Side-chain swaps in a nanobody against a CGGC domain-containing protein

The target was a CGGC domain-containing protein from Desulfolutivibrio.

Target sequence: MAHIGILICGRYSSCAGGKCLRSMKERVGGFAQYPETEELTLVGYASCGGCPGGNVEYAPLEMIKNGVSVIHLATGMVVGYPPCPYIRQFKEYIESAFHIPVVVGTHPIPLKYQTTHASLPFWKDMGMADLAGRLFAEDRQTMALYD

Starting nanobody, numbered sequentially rather than by an antibody scheme: QVQLQESGGGLVQAGGSLRLSCAASGNLSDMDALGWYRQAPGKERELVASIIGETHTYYADSVKGRFTISRDNAKNTVYLQMNSLKPEDTAVYYCAAVQIGEGPFYADDPDHYDYWGQGTQVTVSS

All structures and effects on binding described here were computed, and none was tested at the bench.

The first mutant, p.Tyr106Gln/p.Ala107Gln, changed the binder's CDR3 loop. Tyr106 had rested against the target's helical residues Tyr93, Ser96 and Ala97, while Ala107 shared a main-chain hydrogen bond with target Ala97. Predicted binding deteriorated sharply from the starting design, which remained the current lead. The mutant could not be placed reliably on the target. Flexible, polar glutamine may have been a poor substitute for a flat ring, though either swap could have been responsible.

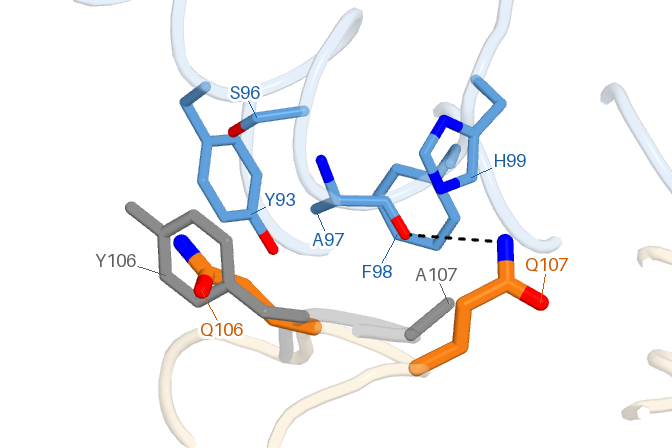
The p.Tyr106Gln/p.Ala107Gln site with target Tyr93, Ser96, Ala97, Phe98 and His99, showing old side chains in gray, new ones in orange and target residues in blue. Only one of the repeated predictions is pictured each time, with dashes for its possible hydrogen bonds; a bond that most other predictions lack is treated as absent in the text.

The mutant p.Tyr106Val/p.Ala107Tyr altered the same helix-facing ring and hydrogen-bonded alanine. The predicted outcome against the current lead was a heavy loss. No trustworthy complex emerged. Valine lacks the reach of tyrosine, and a ring placed one position along probably could not stand in for it.

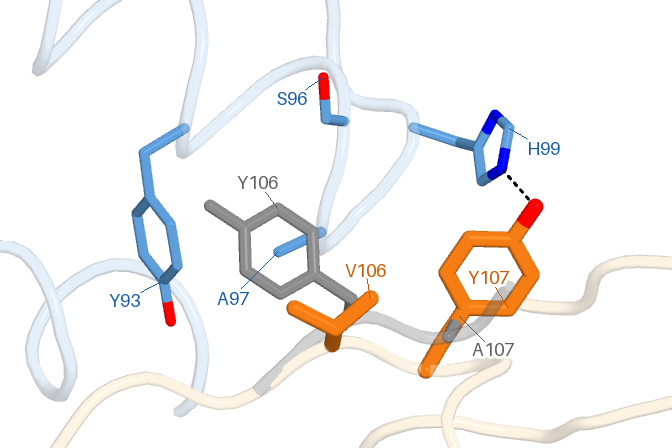
The p.Tyr106Val/p.Ala107Tyr site with target Tyr93, Ser96, Ala97 and His99.

In p.Gly103Ala/p.Phe105Val, the CDR3 glycine had only grazed target Glu57 and Tyr58. Phe105 had lain against target Phe98 and hydrogen-bonded through its backbone to target Tyr93. Expected affinity fell far below that of the current lead. The binding geometry was unresolved. Lost aromatic packing or a less flexible loop could each explain the fall.

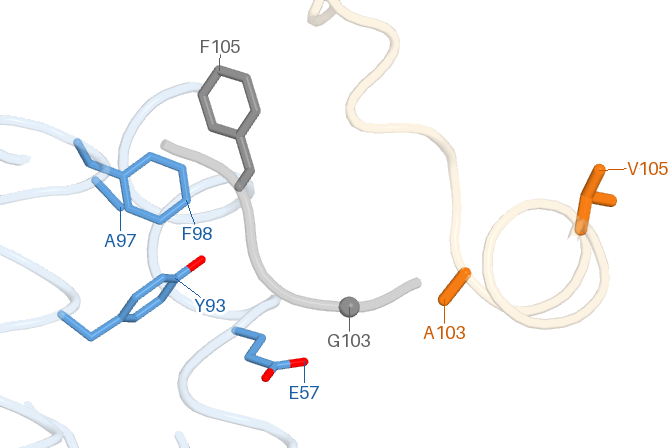
The p.Gly103Ala/p.Phe105Val mutant laid onto the earlier design's pose, with target Glu57, Tyr93, Ala97 and Phe98.

Next came p.Tyr106Glu/p.Asp108Thr, replacing the ring against the target helix and the CDR3 aspartate that hydrogen-bonded to His99 in a target loop. This mutant was modelled as a much weaker binder than the current lead. It had no dependable placement. Burying a charge where a ring had packed would be costly, and threonine may have been too short to reach the histidine.

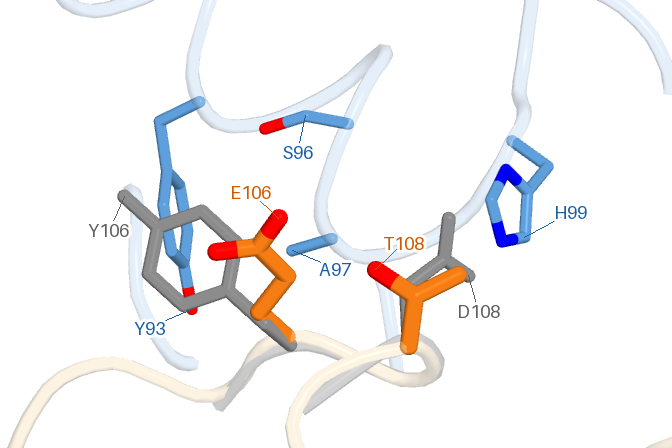
The p.Tyr106Glu/p.Asp108Thr site with target Tyr93, Ser96, Ala97 and His99.

The mutant p.Pro104Asn/p.Phe105Trp replaced a CDR3 proline that sat against target Glu57 and Tyr93, along with the ring beside target Phe98. Predicted binding improved, and this became the current lead. Trp105 kept both the backbone bond to Tyr93 and the packing on Phe98, whereas Asn104 only brushed the proline's former partners. Binder His56 also gained contact with target Ile100. A broader ring or a backbone freed from proline may have seated the loop better, but the two effects could not be separated.

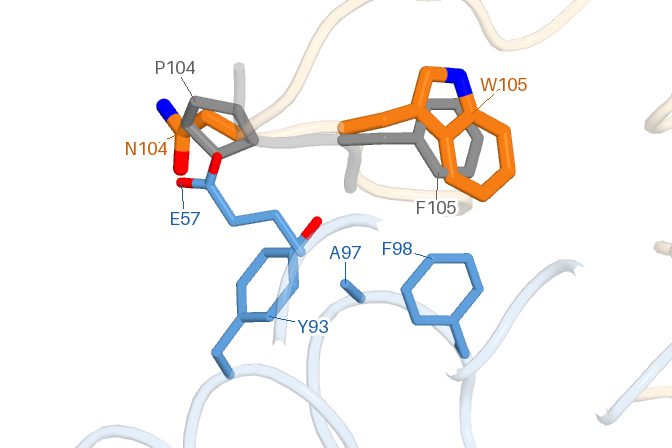
The p.Pro104Asn/p.Phe105Trp site with target Glu57, Tyr93, Ala97 and Phe98.

In p.Tyr58Gly/p.Gly101Tyr, the binder's Tyr58 in CDR2 had leaned on target His99, and Gly101 in CDR3 had lightly touched the target's own Tyr58. Measured against the current lead in the models, the predicted result was a large loss. No convincing arrangement was found. Glycine left no side chain to meet His99, and a bulky ring at 101 may have crowded the loop.

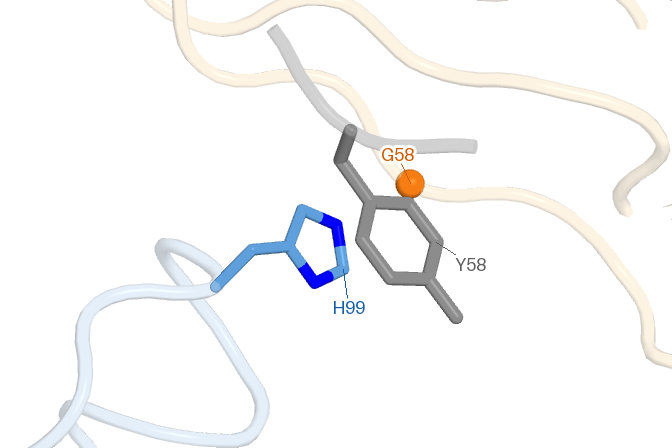
The p.Tyr58Gly swap with target His99.

The single swap p.Ala107Tyr revisited the binder residue whose main chain bonded to target Ala97. Computed affinity dropped far below the current lead's. The complex became too uncertain to interpret. Tyrosine has the same backbone bonding groups as alanine, so its bulk probably prevented the close approach that the bond required. This swap alone might therefore have accounted for the earlier loss with p.Tyr106Val/p.Ala107Tyr.

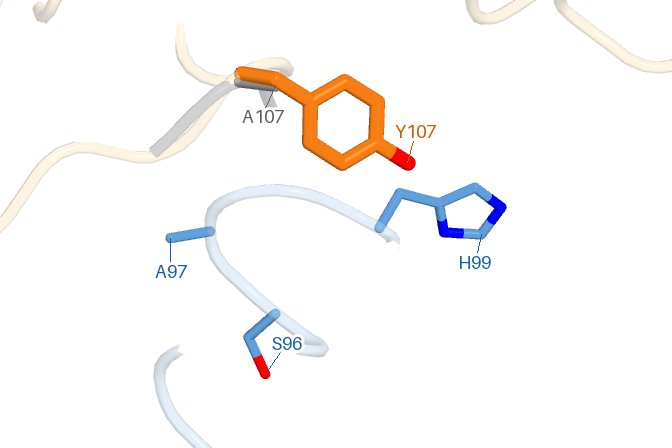
The p.Ala107Tyr swap with target Ser96, Ala97 and His99.

Another single swap, p.Trp105Met, replaced the binder residue that packed on target Phe98 and bonded to Tyr93. The mutant was predicted to bind far more weakly than the current lead. It did not settle into a credible position. Methionine is hydrophobic but narrow and flexible, which suggested that this site needed a broad aromatic face. That reading also fitted the results with phenylalanine, tryptophan and valine.

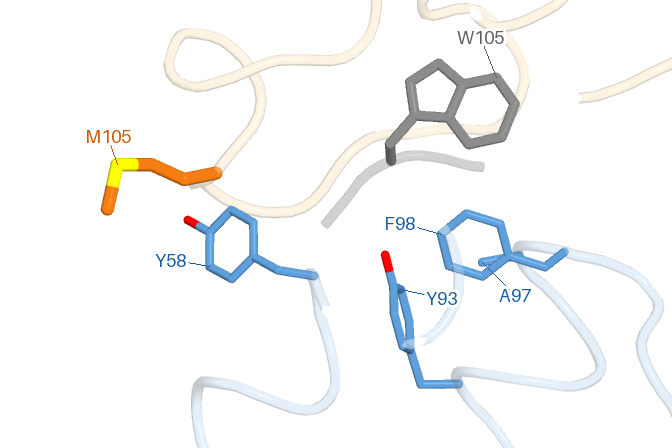
The p.Trp105Met mutant laid onto the earlier design's pose, with target Tyr58, Tyr93, Ala97 and Phe98.

With p.Tyr106Asn/p.Asp108Ser, small polar residues replaced the binder's helix-packing ring and its hydrogen-bond partner for target His99. Modelled binding worsened greatly relative to the current lead. Its placement was again unreliable. Asparagine covers less surface than tyrosine, and serine lacks aspartate's charge and reach, so both contacts may have suffered.

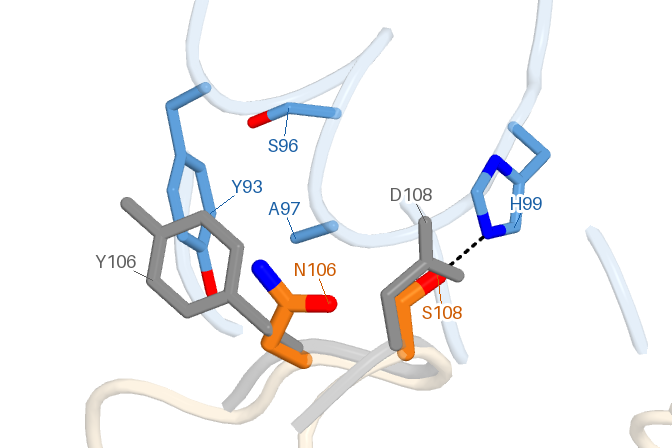
The p.Tyr106Asn/p.Asp108Ser site with target Tyr93, Ser96, Ala97 and His99.

The mutant p.Tyr58Val/p.Glu102Met changed the CDR2 ring against target His99 and a CDR3 glutamate. That glutamate had hydrogen-bonded to target Tyr58 in the starting design but only skimmed it in the current lead. The predicted outcome was a gain, and both swaps were carried forward. Val58 still packed on His99, so a ring was apparently unnecessary there, and Met102 only skimmed target Tyr58 in turn. The contacts did not explain the gain or show which swap produced it.

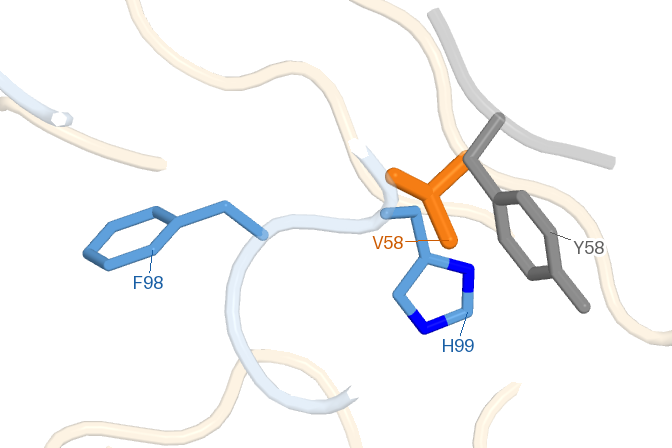
The p.Tyr58Val swap with target Phe98 and His99.

In p.Ile52Leu/p.Tyr59Trp, both swaps fell in CDR2. Ile52 had nestled against target Ile64 and Phe98, while Tyr59 had no lasting contact with the target. Expected affinity went down steeply from the current lead. No binding mode could be assigned with confidence. Leucine branches farther from the backbone than isoleucine and may have fitted this hydrophobic patch poorly, although the tryptophan could also have contributed.

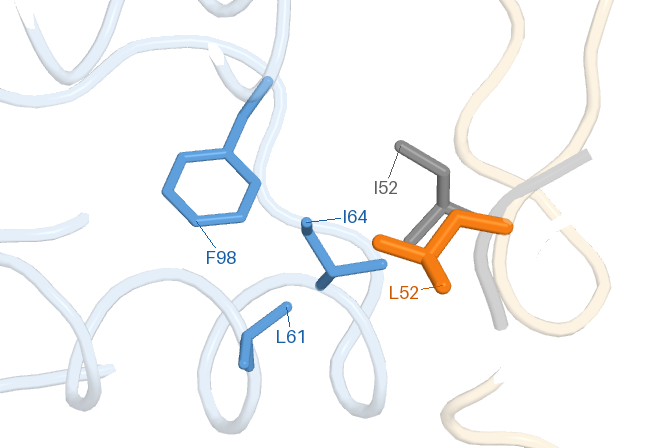
The p.Ile52Leu swap with target Leu61, Ile64 and Phe98.

The mutant p.Gly53Ser/p.Tyr59Trp enlarged two CDR2 residues, neither of which had touched the target consistently. It was modelled as a far weaker binder than the current lead. Ser53 now pressed on target Lys65, Trp59 grazed target His99, and binder Asn104 packed on target Tyr93. However, binder Asp32 lost its packing on target Leu61 and its salt bridge to Lys65, and binder Asp108 lost its bond to His99. The added bulk may have shifted the nanobody, trading useful polar interactions for less valuable contacts.

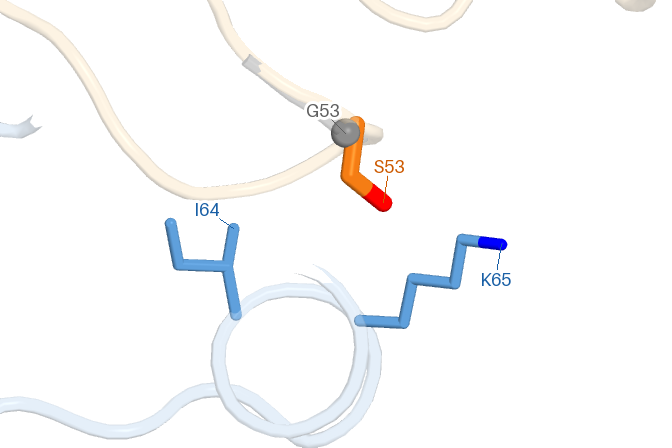
The p.Gly53Ser swap with target Ile64 and Lys65.

The combination p.Ile52Leu/p.Gly53Ser changed the binder residue against target Ile64 and Phe98 together with its non-contacting neighbour. Predicted binding declined severely from the current lead. The position of the nanobody was left in doubt. This stretch of CDR2 may have needed a precise shape, but the swaps at 52, 53 and 59 appeared only in pairs, so none could be blamed individually.

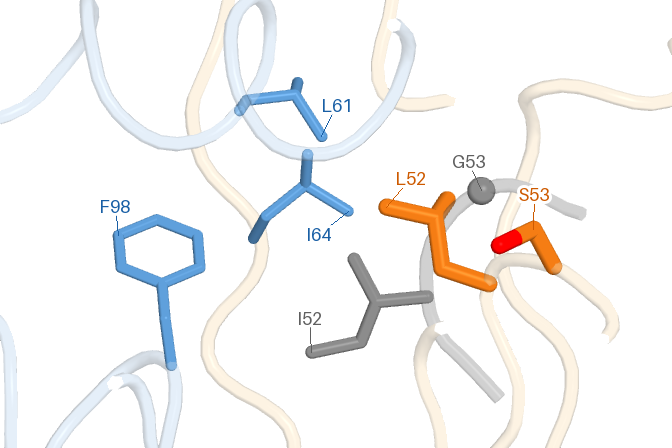
The p.Ile52Leu/p.Gly53Ser mutant laid onto the earlier design's pose, with target Leu61, Ile64 and Phe98.

In p.Met102Asp/p.Tyr113Trp, the CDR3 methionine had made only glancing contact with target Tyr58, and binder Tyr113 had no persistent target contact. The computed outcome against the current lead was a major loss. No reliable complex formed, and the old contacts offered little explanation. Glutamate had been tolerated at 102, so negative charge alone was an unlikely cause. Either swap might have altered the shape of the loop.

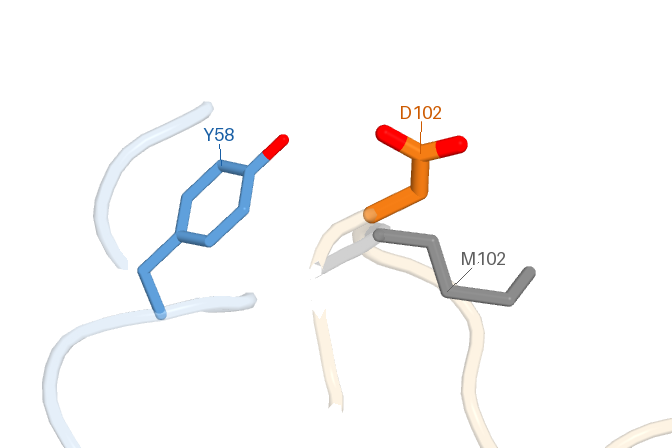
The p.Met102Asp swap with target Tyr58.

The mutant p.Gly103Thr/p.Asp108Met replaced a binder glycine that by now made a backbone hydrogen bond to target Tyr58, and the aspartate bonded to target His99. Predicted affinity sank well below the current lead's, a large decline. The mutant lacked a well-defined fit. Threonine, like alanine earlier, restricts backbone angles open to glycine, and methionine is a poor hydrogen-bond acceptor, so either swap could have done the damage.

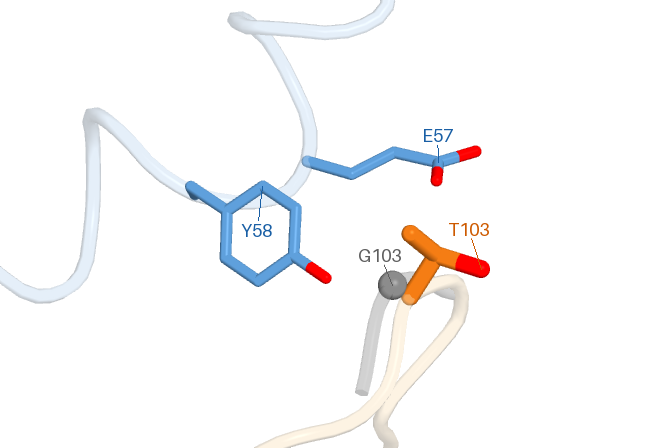
The p.Gly103Thr/p.Asp108Met site with target Glu57 and Tyr58.

The single swap p.Gly101Thr changed a CDR3 residue that had no stable target contact in the current lead. The mutant was predicted to bind more strongly and took over as the current lead. Thr101 only brushed target Tyr58, which hardly explained the gain. A small branched side chain may have steadied the loop without the bulk of the tyrosine tried earlier.

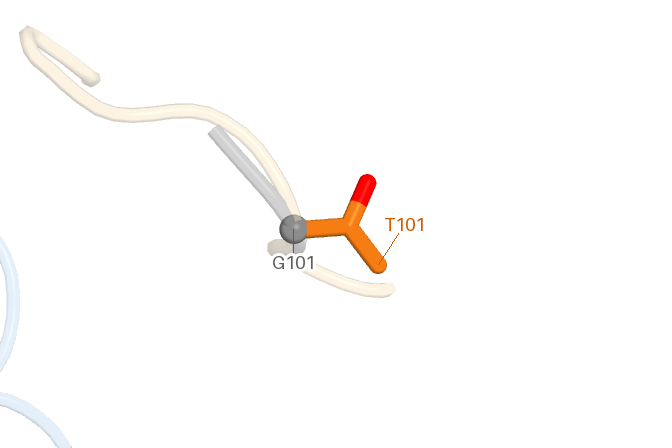
The p.Gly101Thr swap, with no target residue close enough to be drawn.

The swap p.Asp32Glu lengthened the CDR1 residue that packed on target Leu61 and formed a salt bridge with target Lys65. Modelled binding deteriorated, and the current lead was kept. Glu32 retained the salt bridge but packed on Lys65 instead of Leu61, and binder Asp108 lost its bond to target His99. The extra methylene probably nudged the interface out of alignment even though the charge was unchanged.

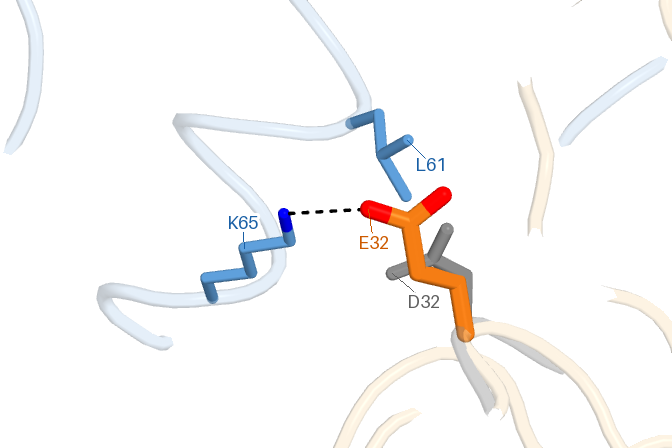
The p.Asp32Glu swap with target Leu61 and Lys65.

The best design overall carried p.Tyr58Val/p.Gly101Thr/p.Glu102Met/p.Pro104Asn/p.Phe105Trp. It was predicted to bind far better than the starting nanobody, although confidence in its modelled interface was only moderate.

Final sequence: QVQLQESGGGLVQAGGSLRLSCAASGNLSDMDALGWYRQAPGKERELVASIIGETHTVYADSVKGRFTISRDNAKNTVYLQMNSLKPEDTAVYYCAAVQITMGNWYADDPDHYDYWGQGTQVTVSS

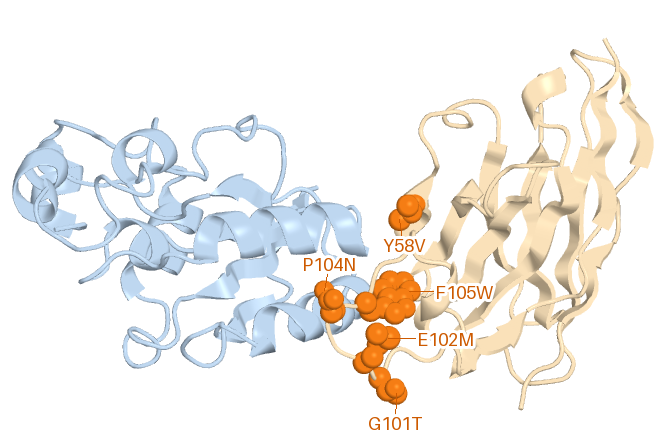
The whole final complex, with the target in pale blue, the binder in pale orange and side chains differing from the start as orange spheres.

The predictions favored a binder whose CDR3 lay closely along the target's Tyr93 to His99 stretch. That meant an aromatic residue at 105 against Phe98, tyrosine at 106 against the helix, a small alanine at 107 and aspartate at 108 for His99, though 106 and 108 were never changed alone. Backbone hydrogen bonds also mattered to the final fit, joining binder Gly103, Asn104, Trp105 and Ala107 to target Tyr58, Glu57, Tyr93 and Ala97 respectively. Threonine was preferred to glycine at binder position 101.

Elsewhere, the favored design kept a short acidic side chain at 32 for target Lys65 and Leu61, with binder Ile100 also against Leu61. Binder Ile52 and His56 covered target Ile64, with Ile52 packing on Phe98 and His56 bonding to its backbone, while valine at 58 sufficed against His99. The clearest things to avoid were bulk at 107, a non-aromatic residue at 105 and a longer acid at 32. Paired swaps also argued, less directly, against replacing Ile52 or the glycines at 53 and 103.